Mutating a minibinder against a single-stranded DNA-binding protein

The target is single-stranded DNA-binding protein from Bacillota.

Target sequence: MLNRVILIGNLTKDPELRYTPNGVAVATFTLAINRPYSGSNGEKETDFINIVAWRQLADLCANYLAKGKKAAVEGRLQTRSYDNKEGKKVYVTEVVADNVQFLSSQGSQASGSSGNNNSDPFAESGKPINISDDDLPF

Starting binder sequence: SNEDIFLIRFDSDEDIDIAERLIRRILRELASPEERREFERAFRRQARDDPRLRRLFERIVRRILS

A model of the two together, with the target as the first chain:
């Protein structure tokens, strides 16, 4: 059974980071992805895809992503439901991320000085990391 | 195909190399020939109406699935 989703786009707003009662991190955000085959009249269609990231990946997303940042997401499509205030079941479709690449450094090719300490933002695991846009080796 | 989900969305030609890298990772996880055929079939279906996905699909078929 194949269930694979690959999305490359820009965040519509900052990720929302939350924690379950058991302390498990969850981050949610939405990617905007423009369709390249927009019609001849110049209209562009944009897909808005909801992303959910769990655990360590959630913390990374919350730390490295923000509104407008570019990311590549690989994951699986899932549908869930909940009861709203009126007792009605609501279905939500989301992509649960397995892998995220942070692409906001733009031109992620090695520009000669990027291979040294730039890949070390995670050496102090469990702490917020001060990362510039060119520190992500993805 | 009713239960196969394969979706690729990106918006620029510069993203093609990134998408190929992610697909290559997925294909390493799909070791069997049958899983790879299922992947190829789903990908071909999605690439039918998108020239960039068609280019990507042809690169994948020629260089990775052959």

Every structure and outcome here comes from computer prediction, not from laboratory measurement.

Binder Ile18 rests against target Ile8 and Leu103, while binder Ser12 and Asp50 make no steady contact. Is Ser12Asp/Ile18Tyr/Asp50Ile deleterious to predicted binding? Yes, and the starting design remains the incumbent, the best so far. Asp12 gains a salt bridge to target Lys70 and Ile50 meets target Pro36, but Tyr18 loses target Ile8 and the binder shifts. The ring may fit poorly, though its effect is not isolated.

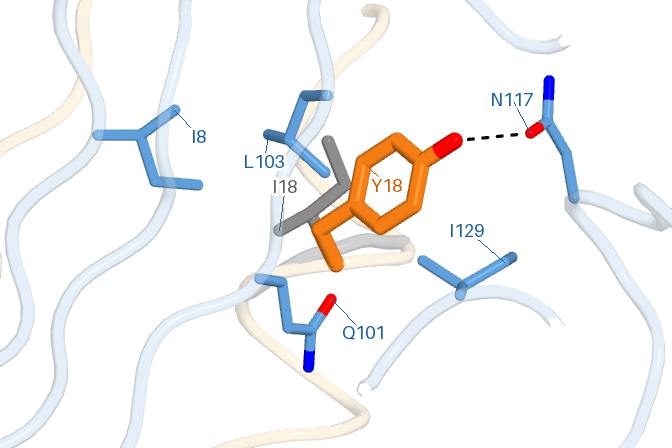
Ile18Tyr near target Ile8, Gln101 and Leu103, with the old side chain gray, the new one orange and target residues blue. Dashes in these pictures mark polar contacts in a single prediction; only those that persist from model to model count as bonds in the text.

Arg25, in the binder's first helix, forms a salt bridge with target Glu74. Does Arg25Gln tighten or loosen the modelled complex? Neither, so the incumbent stays. The binder shifts and Gln25 only grazes target Asn99, suggesting that this charge pair is dispensable.

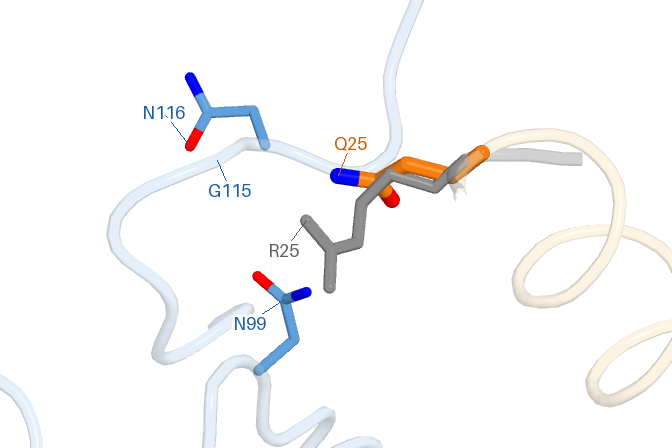
Arg25Gln near target Asn99, Gly115 and Asn116.

On the binder's strand, Ile5 makes backbone hydrogen bonds with target Leu2 and Arg4, and Arg9 with target Ile6 and Ile8. Arg9 also bridges to target Asp47, while Leu30, in a loop, brushes target Leu2 and Arg4. What does Ile5Gln/Arg9Thr/Leu30Gln do to the predicted interaction? It loosens it greatly, and the variant is dropped. No reliable pose emerges, so disrupted strand pairing is only a possible explanation.

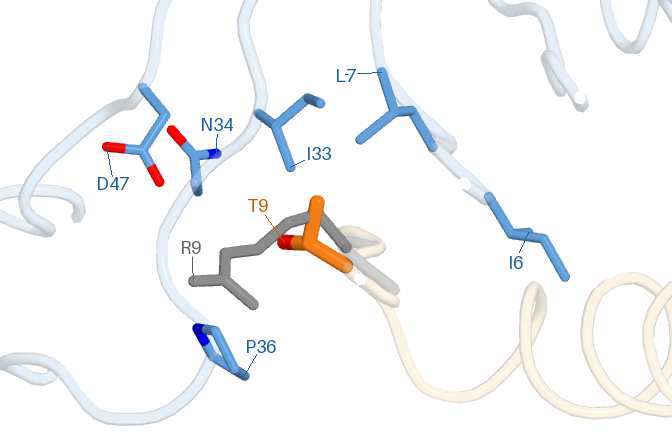
Arg9Thr with target Ile6, Leu7, Ile33 and Asp47.

Asp4, just before the binder's strand, touches target Leu2 and hydrogen-bonds to its backbone. Is predicted binding gained or reduced with Asp4Asn? Neither, and Asp4 stays. The similarly shaped asparagine keeps both contacts, so the charge seems unnecessary, although binder Phe6 loses touch with target Leu2.

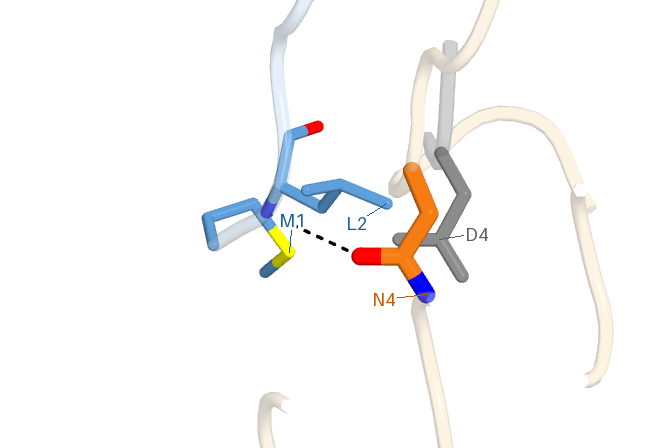
Asp4Asn beside target Met1 and Leu2.

Binder Ile5 lies against target Asn3 and Leu77, and Leu22, in the first helix, against target Ile6 and Glu74. How does Ile5Arg/Leu22Met alter modelled recognition of the target? Recognition is about the same, and the incumbent stands. Met22 additionally reaches target Ala72 and Val73, but binder Arg5 and Asp4 lose their hydrogen bonds to target Leu2. A gain on the helix may offset a loss at the strand's start.

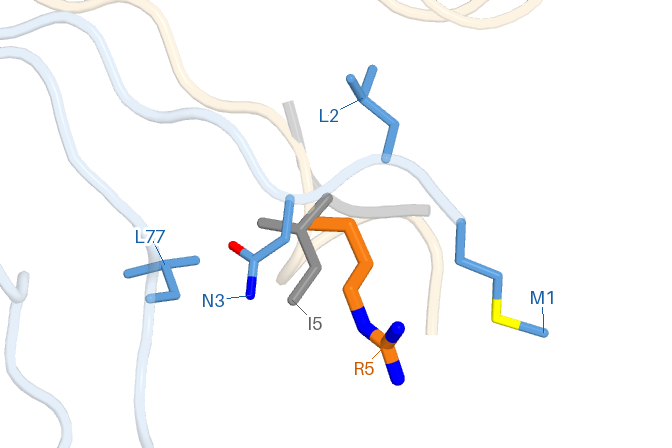
Ile5Arg among target Met1, Leu2, Asn3 and Leu77.

Binder Arg9 pairs with target Asp47 but sits near the like-charged target Arg35, and binder Ile26 covers target Arg4, Ile6 and Glu74. Is Arg9Tyr/Ile26Tyr expected to harm binding? Yes, and neither mutation is kept. Tyr9 retains the backbone bonds without the salt bridge, Tyr26 holds only target Arg4, and the binder moves. Either the missing charge or poorer helix packing could be responsible.

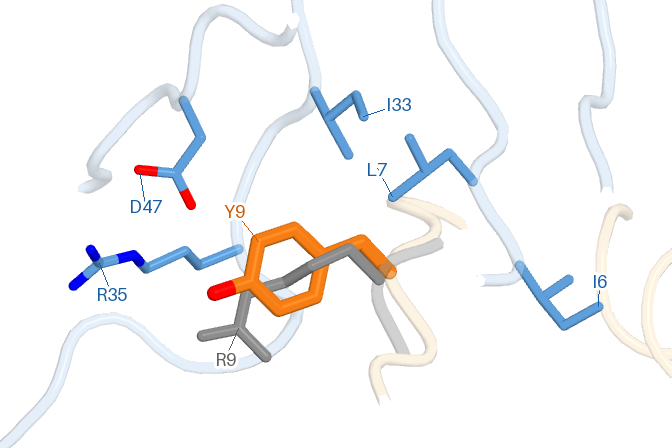
Arg9Tyr among target Leu7, Ile33, Arg35 and Asp47.

Phe6, on the binder's strand, touches target Leu2 and Arg4, and Asp11, in the following loop, touches target Asn34. Does Phe6Leu/Asp11Glu tighten or loosen the modelled complex? It tightens it, and this variant becomes the incumbent. Leu6 keeps only target Arg4, while Glu11 adds contact with target Ile33 and a hydrogen bond to the backbone of target Asn34. Binder Leu7 also meets target Leu7. Glutamate's longer reach plausibly helps, but neither mutation is tested alone.

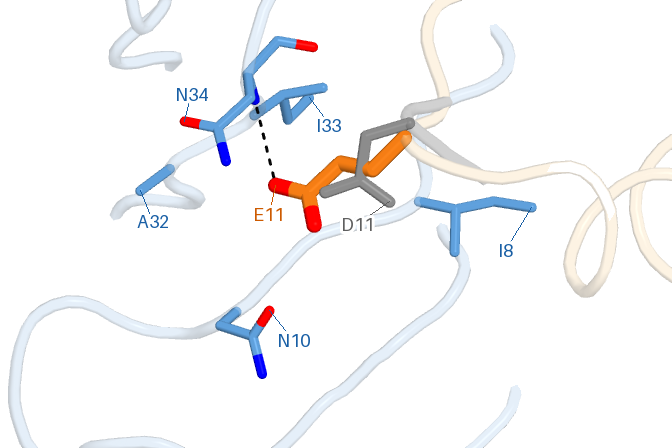
Asp11Glu near target Asn10, Ile33 and Asn34.

Arg21, in the binder's first helix, hydrogen-bonds to target Gln101. What does Arg21Lys do to the computed interaction? Nothing notable, so the incumbent is retained. Lys21 finds no lasting partner, which suggests that the hydrogen bond contributes little.

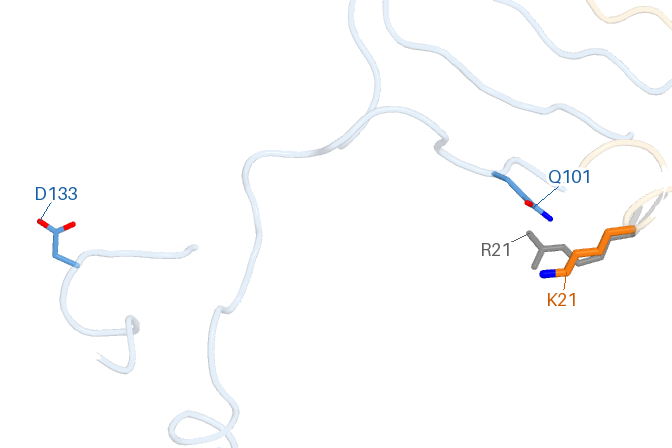
Arg21Lys with target Gln101 and Asp133.

Binder Asp4 bonds to the backbone of target Leu2, and binder Ile18 sits on target Ile8 and Leu103. Is predicted binding gained or reduced with Asp4Trp/Ile18Tyr? Sharply reduced, and the variant is discarded. The binder cannot be placed with confidence, leaving no contacts to explain the loss. Tyr18 has now appeared in two losing variants, hinting that a large ring is unwelcome there, though Trp4 may also matter.

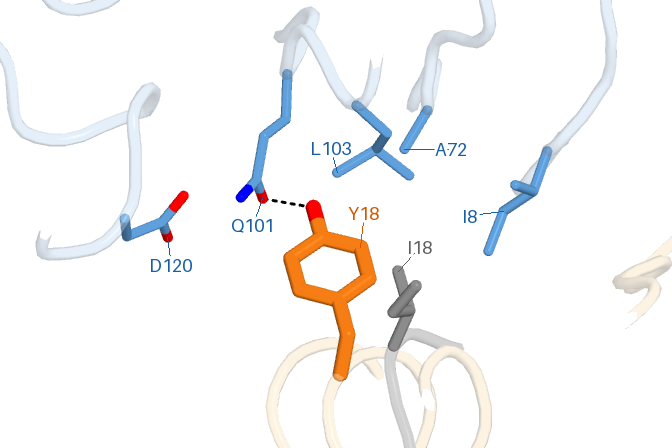
Ile18Tyr with target Ile8, Ala72, Gln101 and Leu103.

Binder Asn2 skims target Met1, Arg21 bonds to target Gln101, and Leu22 contacts target Ile6 and Glu74. How does Asn2Pro/Arg21Gln/Leu22Met alter predicted recognition? Recognition improves, and all three mutations are carried forward. Pro2 and Gln21 make little or no contact, but Met22 again adds target Ala72 and Val73, and binder Phe39 meets target Arg4. Flexible methionine may fill this patch better. It brought no net gain alongside Ile5Arg, however, so the accompanying mutations seem to matter.

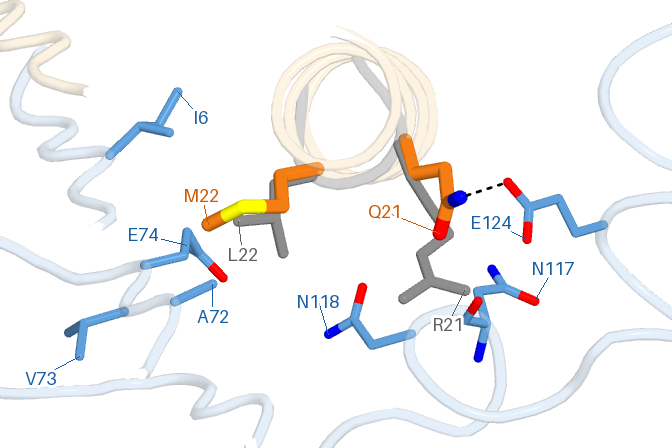
Leu22Met and Arg21Gln with target Ile6, Ala72, Val73, Glu74 and Asn118.

Glu3, near the binder's N-terminus, has only glancing contact with target Met1 and Leu2. Is Glu3Tyr deleterious to modelled binding? No, it is neutral and is not adopted. Tyr3 is just as loosely engaged, which probably explains the indifference, although binder Arg52 picks up target Pro36.

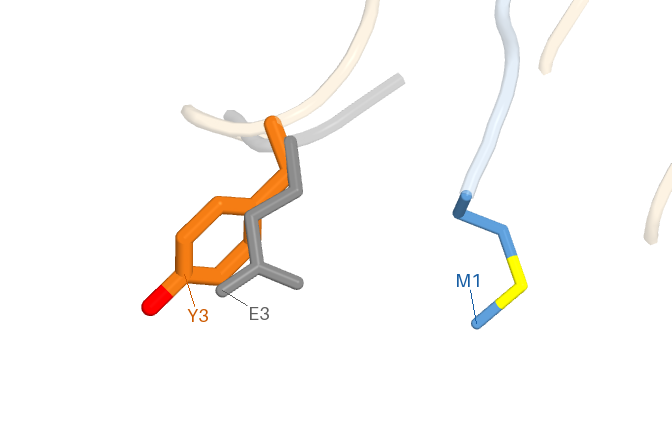
Glu3Tyr beside target Met1.

Glu40, in the binder's second helix, lies against the target's terminal Phe138. Does Glu40Met tighten or loosen the computed complex? It tightens it, giving a new incumbent. Met40 touches the same residue, and the binder's pose shifts. A nonpolar side chain probably suits the aromatic ring better than a carboxylate does, and here the gain belongs to a single mutation.

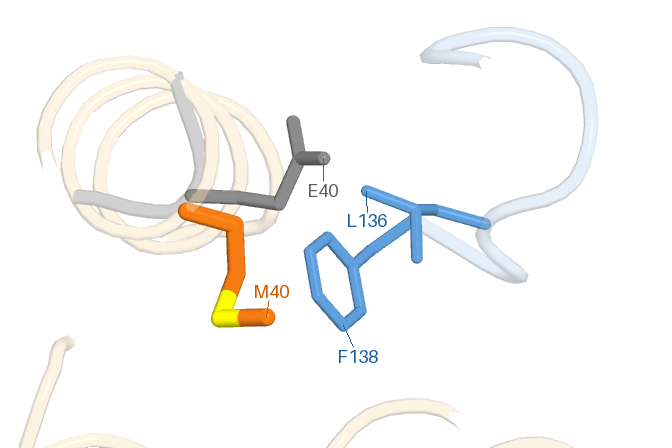
Glu40Met near target Leu136 and Phe138.

Binder Asp4 bonds to target Leu2, Met22 now spans target Ile6, Ile8, Ala72, Val73 and Glu74, and binder Glu38 brushes target Met1 and Leu2. What does Asp4Trp/Met22Val/Glu38Phe do to the predicted interaction? It loosens it severely, and the incumbent stays. In a shifted pose, Trp4 and Phe38 merely graze target Leu2, while Val22 keeps only target Ile6 and Glu74. Valine's short reach and the lost hydrogen bond may both contribute.

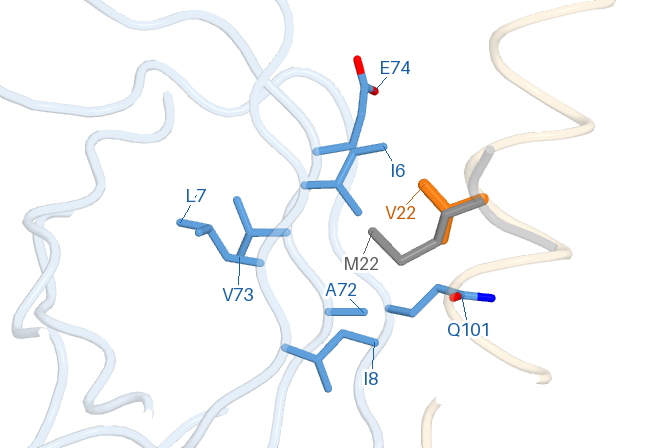
Met22Val facing target Ile6, Ile8, Ala72, Val73 and Glu74.

In the binder's third helix, Glu58 scarcely reaches target Ile129, and binder Ile60 has no regular partner. Is modelled binding gained or reduced with Glu58Arg/Ile60Leu? Neither, and the pair is left behind. Arg58 forms a salt bridge with target Glu124 and bonds to the backbone of target Lys127, while binder Leu60 stays unengaged. The target's tail is probably flexible, so new polar contacts there may be worth little.

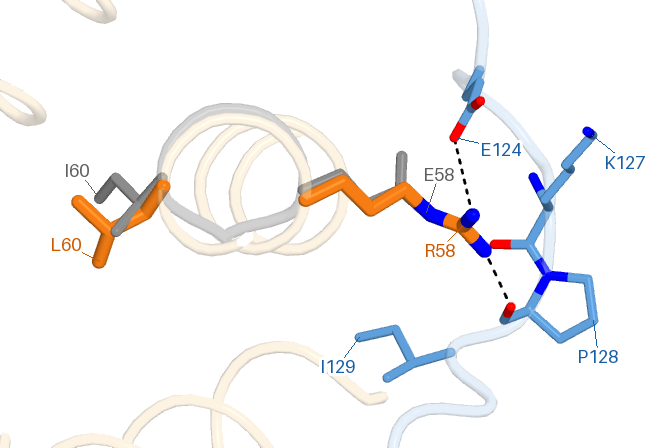
Glu58Arg and Ile60Leu with target Glu124, Lys127 and Ile129.

Binder Leu6 rests on target Arg4, Asp15 touches target Ile8 and pairs with target Lys70, and binder Arg44 pairs with target Asp133. How does Leu6Glu/Asp15Gln/Arg44Asp alter predicted recognition? Recognition becomes far worse, and the variant is rejected. There is no trustworthy pose to inspect. Removing the charges behind both salt bridges, and putting an acid near the target's acidic tail, are plausible causes.

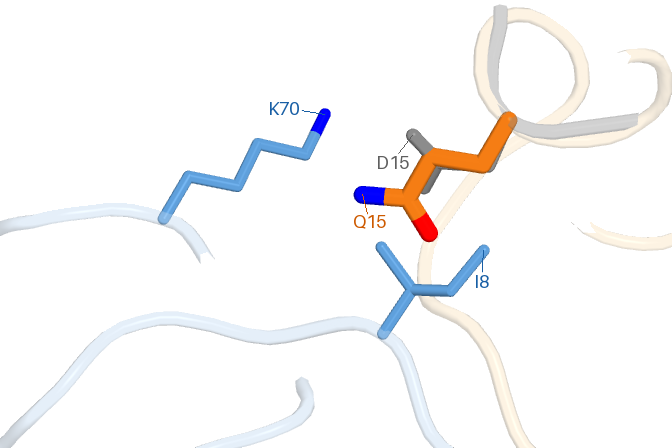
Asp15Gln, overlaid on the incumbent's pose, with target Ile8 and Lys70.

Phe10, just past the binder's strand, leans on target Ile8, while binder Arg41 has no stable contact. Is Phe10Asn/Arg41Glu deleterious to computed binding? Yes, strongly, so the incumbent holds. Asn10 still touches target Ile8 and binder Glu41 remains unengaged, but the pose moves. Binder Glu11 loses its bond to the backbone of target Asn34, and Met22 loses target Ile8. The phenyl ring may brace this region, although the charge reversal could share the blame.

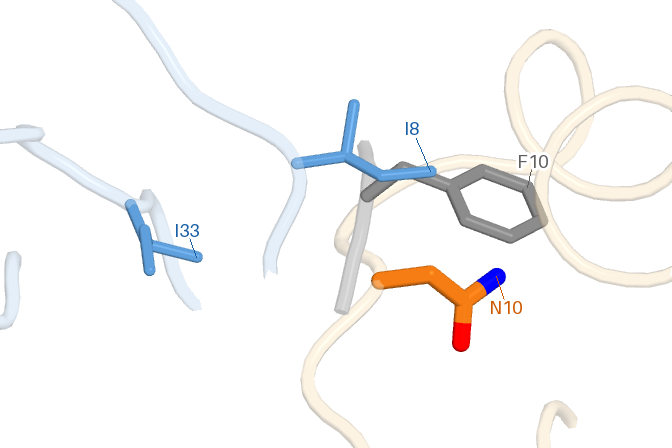
Phe10Asn beside target Ile8 and Ile33.

Binder Arg9 makes backbone bonds with target Ile6 and Ile8 and bridges to target Asp47. Binder Ile23 touches target Ile6, and Arg25 contacts target Glu74 and Asn99. Does Arg9Pro/Ile23Val/Arg25Lys tighten or loosen the modelled complex? It loosens it greatly, and nothing is carried forward. Pro9 still touches target Leu7 and Ile33 but loses the backbone bonds and salt bridge, and binder Phe10 and Glu11 lose contacts too. Val23 and Lys25 hardly reach the target. Proline has no backbone amide hydrogen to donate, so broken strand pairing is a likely, though not isolated, cause.

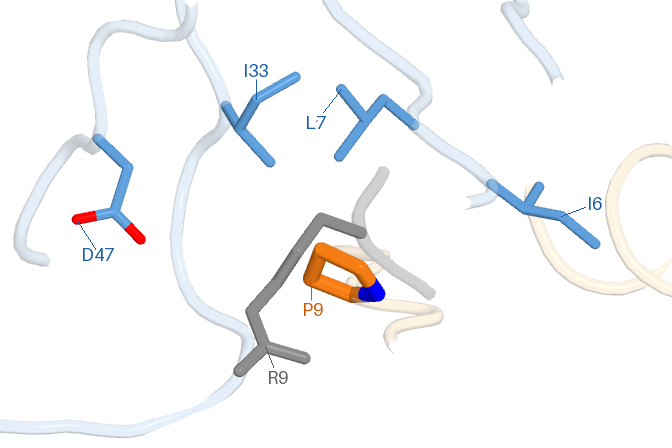
Arg9Pro among target Ile6, Leu7, Ile33 and Asp47.

The best design overall carries Asn2Pro/Phe6Leu/Asp11Glu/Arg21Gln/Leu22Met/Glu40Met. It is predicted to bind far better than the starting design, with a confidently modelled interface.

Final binder sequence: SPEDILLIRFESDEDIDIAEQMIRRILRELASPEERREFMRAFRRQARDDPRLRRLFERIVRRILS

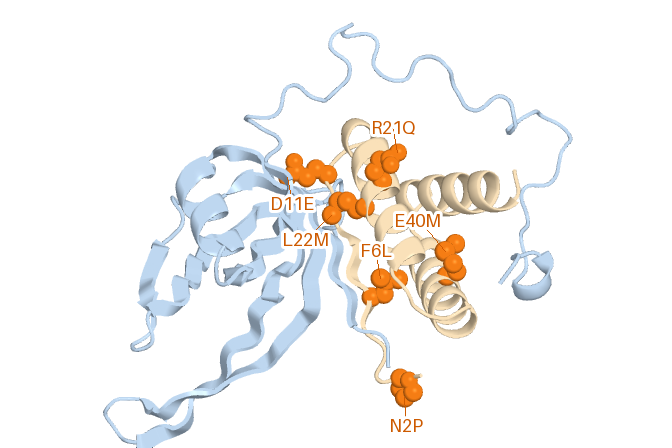
The final complex, with the target pale blue, the binder pale orange and side chains that differ from the start as orange spheres.

The predictions favor a binder whose strand, at positions 5, 7 and 9, pairs backbone to backbone with target Leu2 through Ile8. Arginine at binder position 9 adds a salt bridge to target Asp47, and the following loop appears best served by phenylalanine at 10 and a glutamate at 11 that reaches the backbone of target Asn34. In the first helix, they favor nonpolar, nonaromatic side chains at 18, 22, 23 and 26 over the patch around target Ile6 and Ile8, with methionine at 22 reaching furthest. They also favor methionine at binder position 40 against target Phe138.

The salt bridges from binder Asp15 to target Lys70 and binder Arg44 to target Asp133 seem worth keeping, whereas binder positions 3, 21, 25, 58 and 60 tolerate some change. The things to avoid, all inferred from combined mutations, are proline in the strand, large rings at binder positions 4, 18 and 26, a small polar residue at 10, shorter side chains at 22 and 23, and an acid at 44 facing the target's acidic tail.